Target, the bacterial chemotaxis protein CheW: MDDKINTSADEQLVVFQLAGETYGIDISSVHEIIRMQTITEVPRTPDFVEGVINLRGKIVPVIDLHKRFGLPVGEETQNSRIMVVEVNGVTVGMIVDSVSEVLRLPVANIEPPPPMLSSVDVAYLRGVGKWQEQLIILLDLDKVLYDHEQRQLLAKSQELEAVAK

Starting binder, an 85-residue minibinder: PFIDEFFEDVDSLEEYALSVLEEFGDVDDEMYEFVLELVEKNPDDIEAFLKSFKESGFSDEDINRVLYKYLRFVLKAKKYRRKKQ

Co-folded model of the target and the binder:
Amino acid sequence: MDDKINTSADEQLVVFQLAGETYGIDISSVHEIIRMQTITEVPRTPDFVEGVINLRGKIVPVIDLHKRFGLPVGEETQNSRIMVVEVNGVTVGMIVDSVSEVLRLPVANIEPPPPMLSSVDVAYLRGVGKWQEQLIILLDLDKVLYDHEQRQLLAKSQELEAVAK
Amino acid sequence: PFIDEFFEDVDSLEEYALSVLEEFGDVDDEMYEFVLELVEKNPDDIEAFLKSFKESGFSDEDINRVLYKYLRFVLKAKKYRRKKQ
């Protein structure tokens, strides 16, 4: 039991790239990382929603984190990946430029955002960590989408799964 | 006694913040005004943040990069919310 306290002093992260920047998310949020697939566009969705994919019979909405964060949108490459993650109980695919590794980052190496920059609009920024001279921007994916956006994506997926009959 | 040192620290903090923006170029007027307002309203919080970064082993260059990334994220989020109105 005491070992749990010492074990929680490190974070296990999936490390990925967007527009030349390095990001990390908690590995517990990631179901799997898959290669790019054909994405079926869906009308009347926010601009960061690329569409849906069929993942073993489940319709999973896919978003582009470049568009969500206002980053330059690059071309898809053979290194591009879809991270299949869970956001508050909703399964979502997230397009990234590449996935580097899973790493263990000591909490002591993580600097939280300054209080004067903390706002609801960037609640998904957890802080910045340093690993082998590299800066890693830490995200909380549960906060990347507003509650209404999460509900909209879930409803769309369920609608499309029903139509697939 | 400490007031003269505080005035220099406050001026130094503004000059530091402006130097970070100039280092990364192509800073629009909105980001410039946002940074100046942050420094004016939050000098102690900014100083504490910079001190914490240095104690964590980040180089001055890394600190500047992180500050620019945070500022960019906050401003893009503000612009995104204004568009949805």
């Amino acid at each position: 039991m005491d070992d749990k306290i010492n074990t929680s002093a490190d974070e296990q992260l999936v490390v990925f790239q967007l527009a030349g920047e390095t990001y990390g998310i908690d590995i517990s949020s990631v179901h799997e990382i898959i290669r790019m697939q054909t994405i079926t566009e869906v009308p009347r969705t926010p601009d960061f929603v690329e569409g849906v994919i069929n993942l073993r019979g489940k319709i999973v909405p896919v978003i582009d984190l470049h568009k969500r964060f206002g980053l330059p949108v690059g071309e898809e490459t053979q290194n591009s990946r879809i991270m299949v993650v869970e956001v508050n109980g909703v399964t979502v695919g997230m397009i990234v430029d590449s996935v580097s590794e899973v790493l263990r980052l000591p909490v002591a190496n993580i600097e939280p955002p300054p209080p004067m920059l903390s706002s609801v609009d960037v609640a998904y920024l957890r802080g910045v960590g340093k690993w082998q001279e590299q800066l890693i921007i830490l995200l909380d994916l549960d906060k990347v989408l507003y509650d209404h956006e999460q509900r909209q994506l879930l409803a769309k997926s369920q609608e499309l799964e029903a139509v697939a009959k | 006694p400490f007031i003269d040192e505080f005035f220099e620290d406050v001026d130094s903090l503004e000059e530091y913040a402006l130097s970070v923006l100039e280092e990364f170029g192509d800073v629009d007027d909105e980001m410039y005004e946002f940074v100046l307002e942050l420094v004016e309203k939050n000098p102690d919080d900014i100083e504490a943040f910079l001190k914490s970064f240095k104690e964590s082993g980040f180089s001055d260059e890394d600190i500047n990069r992180v500050l620019y990334k945070y500022l960019r994220f906050v401003l893009k989020a503000k612009k995104y919310r204004r568009k949805k109105q």

The site on CheW combined a proline-rich stretch running from E111 to L117, a hydrophobic patch around L125, V128, L135 and I137, and charged residues such as E21, D121 and K130. The binder met it mainly with helices 3 and 4. All structures and binding effects here came from prediction, so they are plausible estimates rather than measurements. Each variant was built on, and compared with, the best design so far (the baseline).

## Variant 1: R65H and A77V

Both replacements were in binder helix 4, where R65 had no steady contact and A77 lay against CheW's D121. The pair was expected to reduce affinity. The model could not place this binder confidently, so there were no reliable contacts to explain the loss.

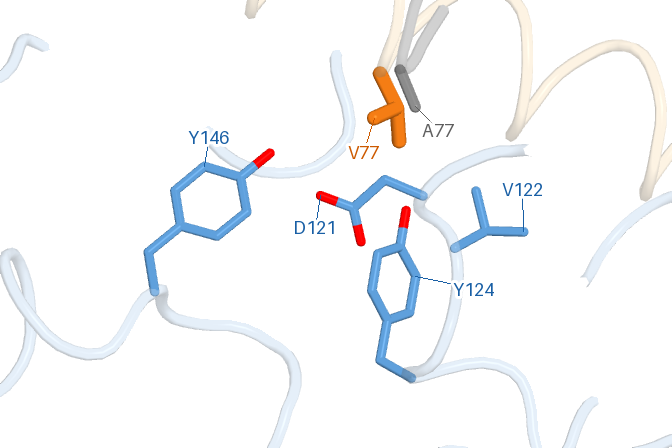
A77V near CheW's D121, V122 and Y124, with the old side chain gray, the new one orange and target residues blue. In every panel, a dashed line is a polar contact in that particular model; the text follows the consensus of the predictions, so the two can differ.

## Variant 2: F73H

Binder F73, in helix 4, rested on CheW's Y23, F69 and L125. Histidine gave a predicted gain and entered the baseline. It kept the packing on the target's F69 and L125, added Y124, and hydrogen-bonded to both Y23 and Y124. A ring with polar nitrogens probably suited these tyrosines better than phenylalanine, which cannot form such bonds.

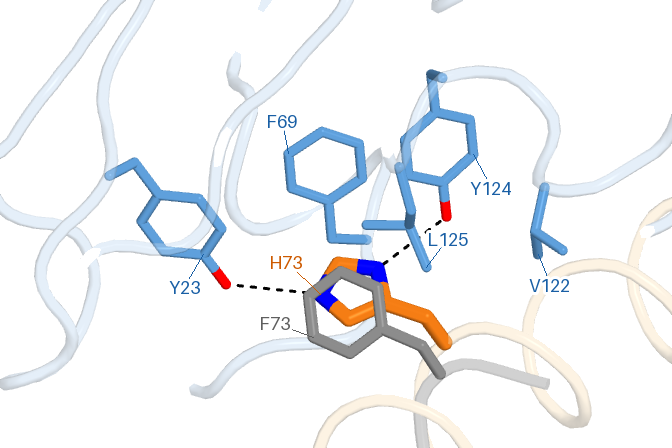
F73H among CheW's Y23, F69, Y124 and L125.

## Variant 3: D45Y

In binder helix 3, D45 touched CheW's M116. Tyrosine here was expected to reduce affinity. It lay on the target's P115 instead, while binder F34 and L38 lost touch with CheW's L117. Giving up M116 may have cost more than the proline contact returned.

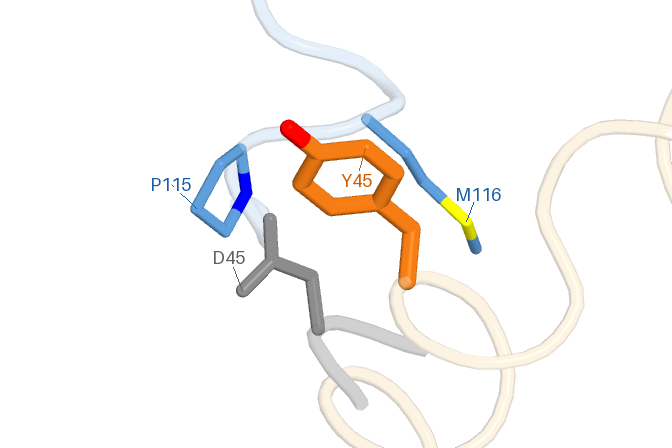
D45Y beside CheW's P115 and M116.

## Variant 4: R72N, H73D, A77K and Y80D

These replacements ran along binder helix 4. R72 had formed a salt bridge with CheW's E21, H73 had bonded to its Y23 and Y124, A77 had touched its D121, and Y80 had reached its F48, Y146 and E149.

The result was a predicted loss. Binder N72 and D80 found no steady partners, D73 kept only packing on the target's Y124, and K77 sat near the like charge of CheW's R68. Any of these could have contributed.

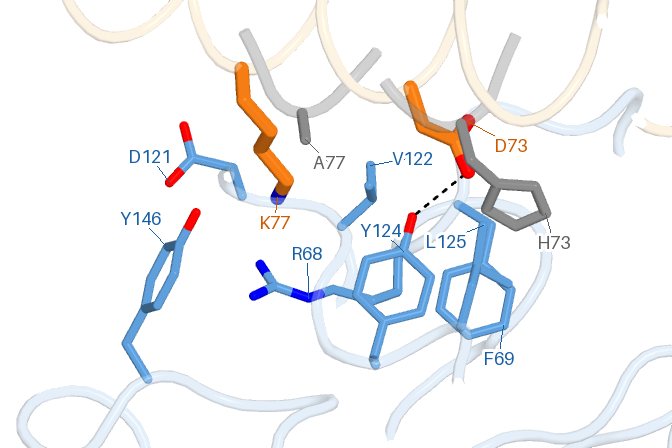
H73D and A77K near CheW's R68, F69, D121 and Y124.

## Variant 5: D45K and Y70L

Binder D45 touched CheW's M116, while Y70 in helix 4 spanned its P113, P114, L117, L125 and V128. Predicted affinity hardly moved, and the baseline stayed. K45 contacted both P115 and M116 of the target, and the smaller L70 reached only L125 and I137. New contacts from binder F49 and F53 may have compensated for the leucine's shorter reach.

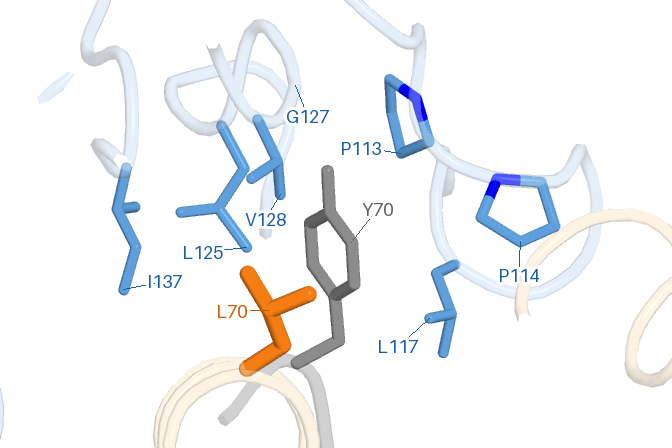
Y70L with CheW's P113, P114, L125 and I137.

## Variant 6: F53M and F58Y

Binder F53 in helix 3 and F58 in the following loop both contacted CheW's E111 and V128, with F58 also reaching K130 and L135. Together the replacements were expected to enhance affinity, and both were carried forward.

M53 kept the same partners, and Y58 kept all but the target's V128. Elsewhere, binder D45 gained a hydrogen bond to the backbone of CheW's M116. A flexible methionine and a more polar ring may have fitted this partly charged edge better, though their effects were not separated.

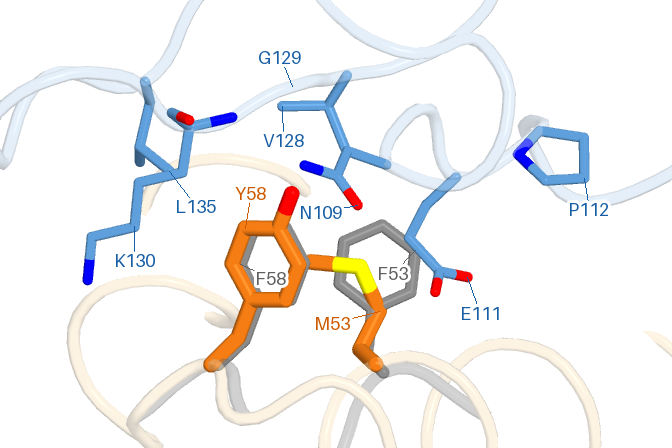
F58Y and F53M around CheW's E111, V128, K130 and L135.

## Variant 7: N42R and K76Y

The binder's loop residue N42 lay on CheW's M116, and K76 in helix 4 on its F69 and G70. There was no clear predicted gain or loss, so neither replacement was kept. Both retained their partners, and Y76 added a hydrogen bond to the backbone of the target's K67. That may have been offset by binder D45 losing its bond to CheW's M116.

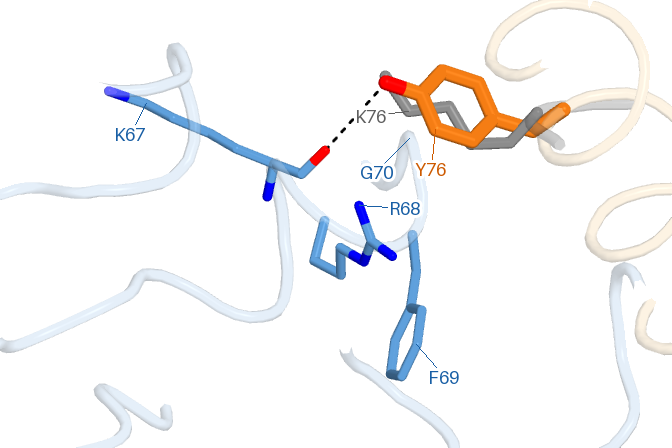
K76Y next to CheW's K67, F69 and G70.

## Variant 8: F34L, N42S, F49N and D62I

In the baseline, binder F34 (helix 2) touched CheW's V120, N42 its M116, and F49 (helix 3) its P113 and P114. Binder D62 (helix 4) paired with the target's K130. A large predicted loss followed, with no trustworthy placement of the binder. Removing both an aromatic cover for the prolines and a salt bridge was a plausible cause, but the blame could not be assigned.

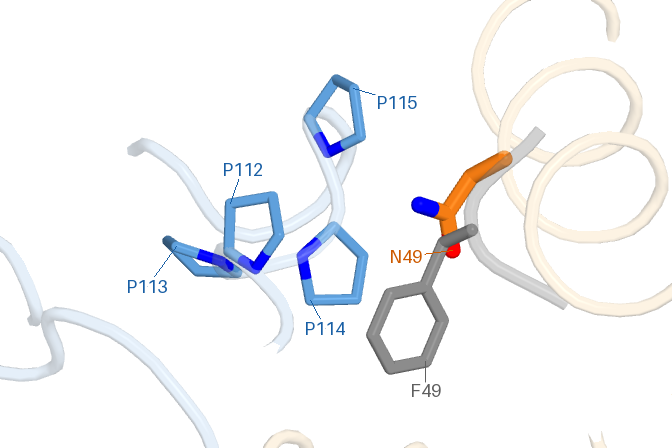
F49N by CheW's P112, P113, P114 and P115.

## Variant 9: I46L, F49W, S56N and D62E

Along binder helix 3, I46 contacted CheW's M116, F49 covered its P113 and P114, and S56 hydrogen-bonded to its E111. Binder D62 paired with the target's K130 and touched L135. This set was expected to enhance affinity and became the baseline.

Binder L46 and N56 kept their predecessors' partners. W49 still covered the prolines and added a hydrogen bond to the backbone of CheW's P112, something an indole NH allows. The longer E62 packed against the target's K130 while keeping the salt bridge. Adding contacts while preserving existing ones probably helped, although no replacement was tested alone.

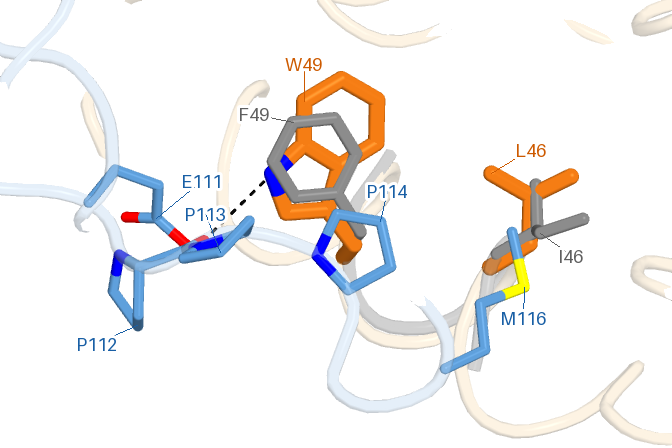
F49W and I46L along CheW's P112, P113, P114 and M116.

## Variant 10: N42H, S52N, Y58Q and V66I

Binder N42 touched CheW's M116, and S52 in helix 3 bonded to its E111. Y58 and V66 (helix 4) both lay on the target's V128 and L135, with Y58 also on K130. The combination brought a predicted loss.

H42 gained a hydrogen bond to CheW's S119, and I66 additionally touched its E111. However, binder N52 and N56 made no bond to E111, and Q58 traded its packing for hydrogen bonds to the target's E111 and K130. Exposed polar bonds may have been poor payment for the lost aromatic cover.

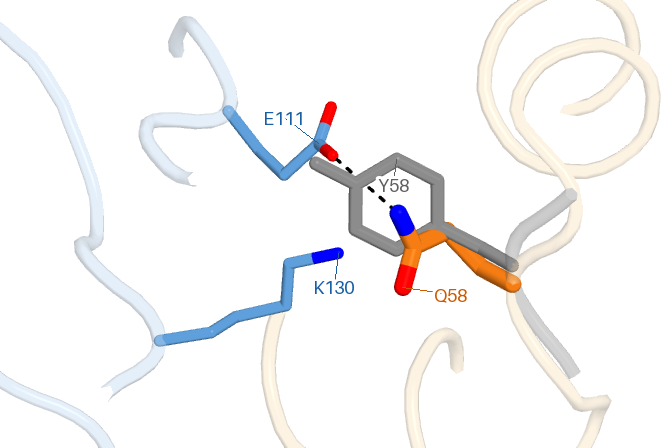
Y58Q near CheW's E111 and K130, with the old binder laid onto the new pose.

## Variant 11: V74E

Binder V74, in helix 4, nestled against CheW's V120 and V122. Glutamate left the expected affinity essentially unchanged and was not adopted. It touched the target's L117 and V122 and hydrogen-bonded to S119. The position seemed open enough for a charged tip, with the stem providing the packing.

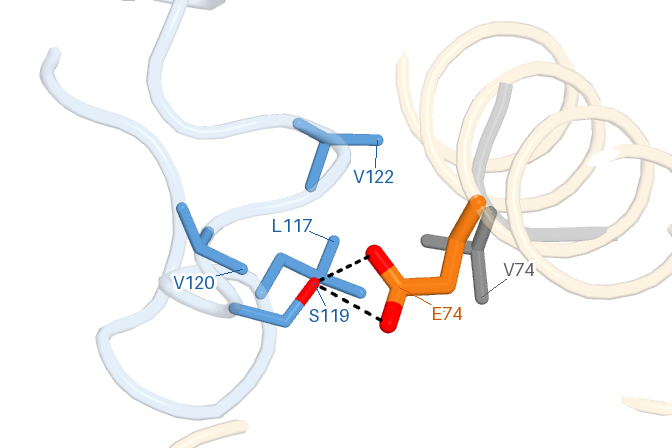
V74E among CheW's L117, S119, V120 and V122.

## Variant 12: D45A

By now, binder D45 contacted CheW's P115 and M116 and bonded to the M116 backbone. Trimming it to alanine was expected to reduce affinity. Only the P115 contact survived. Reaching the target's M116 appeared to matter: tyrosine had also missed it, whereas lysine had kept it in a variant with no predicted loss.

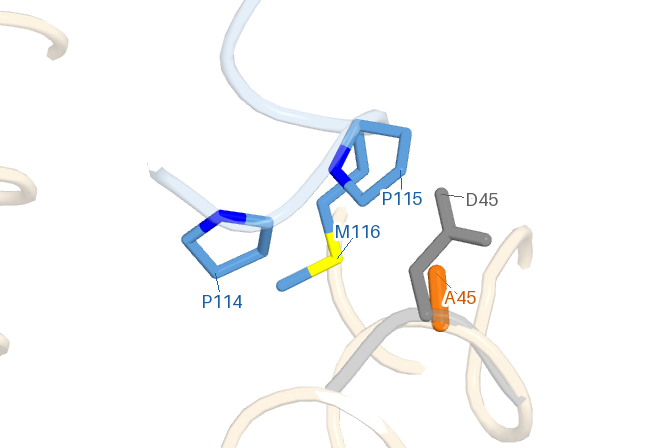
A close-up of D45A with CheW's P114, P115 and M116.

## Variant 13: V66M

Binder V66 sat on CheW's V128 and L135. Methionine produced a large predicted loss. It touched the same residues, while binder Y58 lost the target's V128 and R72 lost its salt bridge to E21. These shifts did not fully explain so large an effect. A tight space was one possibility, consistent with the larger isoleucine also appearing in a variant with a predicted loss.

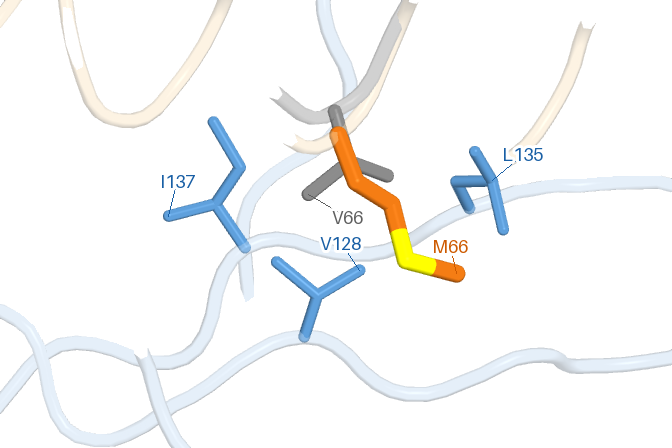
V66M against CheW's V128, L135 and I137.

## Variant 14: V74E and Y80V

Binder V74 contacted CheW's V120 and V122, while Y80, late in helix 4, only grazed its E149. The pair was expected to reduce affinity. E74 touched the target's L117 and V122, this time without the S119 bond, and V80 had no steady partner. Since V74E alone had been neutral, suspicion fell on Y80V, though the tyrosine's faint contact offered little explanation.

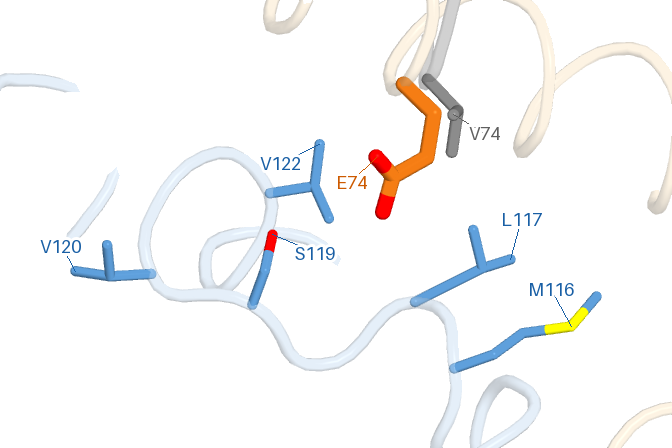
V74E near CheW's M116, L117, S119 and V122.

## Variant 15: K69I

In binder helix 4, K69 lay across CheW's E21 and I137. Isoleucine made no appreciable difference to predicted affinity, and the baseline stood. It kept both contacts, while binder R65 took over from R72 as the partner of the target's E21. Position 69 apparently did not need a positive charge.

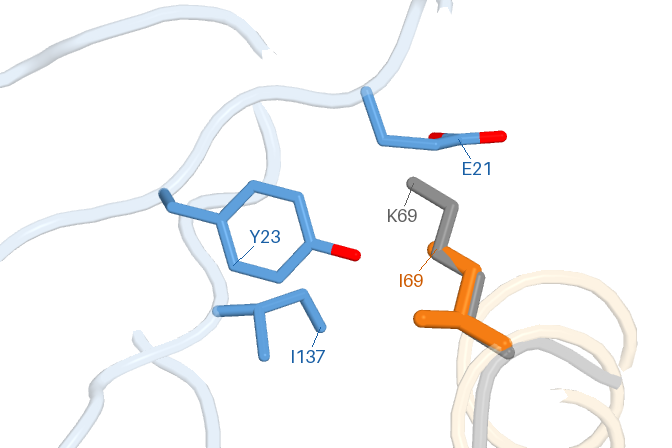
K69I beside CheW's E21, Y23 and I137.

## Variant 16: K69R

The same binder lysine, resting on CheW's E21 and I137, was replaced with arginine. Expected affinity stayed level, and lysine remained. R69 formed a salt bridge with the target's E21 and bonded to the backbone of T22 and L135, but binder R72 lost its own bridge. The arginines may simply have traded roles.

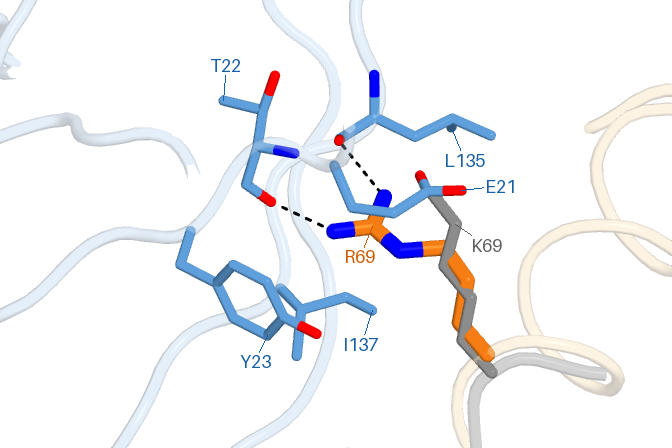
K69R with CheW's E21, T22, L135 and I137.

## Variant 17: N42I and R72Y

Binder N42 touched CheW's M116, and R72 paired with its E21. Replacing both led to a predicted loss. I42 stayed on M116, while Y72 lay on the target's G70 and L71 and bonded to the G70 backbone. Binder R65 picked up E21, and Y70 lost contact with CheW's L125. The cause was unclear, since losing the R72 bridge had been tolerated in both position 69 variants.

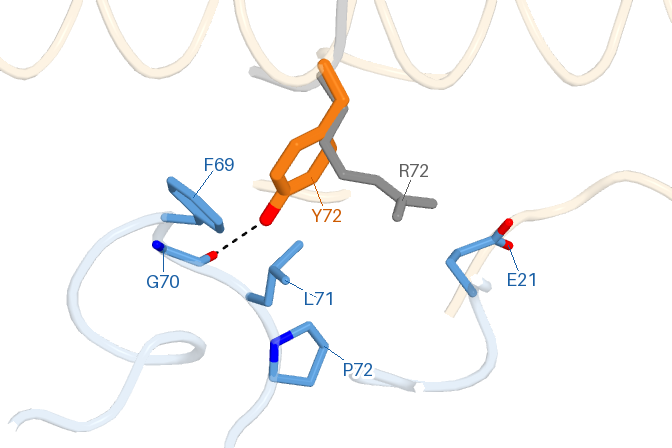
R72Y near CheW's E21, G70 and L71.

## Variant 18: L46R, E62D, R72K and R81A

Binder L46 contacted CheW's M116, while E62, R72 and R81 in helix 4 formed salt bridges with its K130, E21 and D121, respectively. These replacements were expected to reduce affinity.

Binder K72 and A81 had no steady partners, and D62 kept its bridge but no longer packed on the target's K130. R46 still touched CheW's M116, though binder N42 and D45 no longer did. The loss may have been spread across these changes.

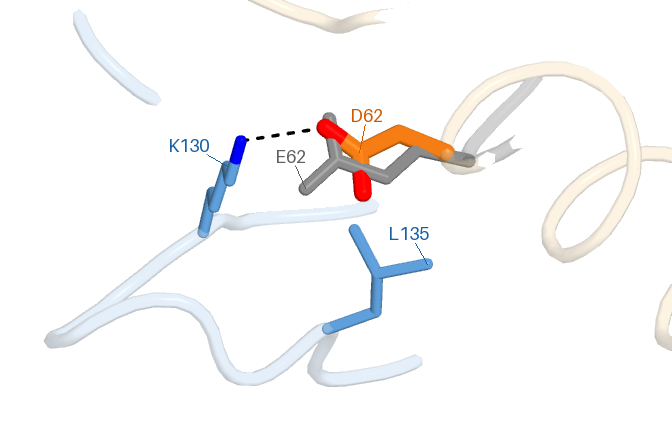
E62D next to CheW's K130 and L135.

## The resulting design

The best design was variant 9, carrying I46L, F49W, F53M, S56N, F58Y, D62E and F73H. It showed a large predicted gain over the start, and its interface was modelled with confidence.

Final binder: PFIDEFFEDVDSLEEYALSVLEEFGDVDDEMYEFVLELVEKNPDDLEAWLKSMKENGYSDEEINRVLYKYLRHVLKAKKYRRKKQ

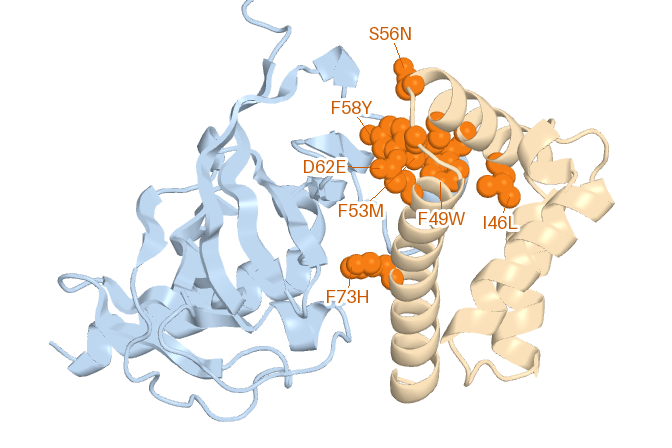
The whole final complex, with CheW pale blue, the binder pale orange and side chains that differ from the start as orange spheres.

## What the predictions favored

The predictions favored hydrophobic cover with well-placed polar groups. The clearest case was histidine at binder position 73, bonding to CheW's Y23 and Y124. Binder W49 and Y70 covered the target's prolines, while M53, Y58 and a compact V66 covered its V128 and L135 patch. Support for W49, M53 and Y58 came only from combined replacements, and leucine at 70 was tolerated alongside D45K.

Around that core, the preferred binder had aspartate at 45 and leucine at 46 against CheW's M116, and small hydrogen-bond donors at 52 and 56 for its E111. Binder E62, R72 and R81 supplied opposite charges for the target's K130, E21 and D121. Positions 69 and 74 tolerated both charged and hydrophobic side chains without a predicted gain.

The clearest things to avoid in the binder were methionine at 66 and replacements at 45 that lost CheW's M116. Combined variants also argued, less directly, against removing the rings at 49, 58, 73 or 80, or placing a positive charge at 77 near the target's R68.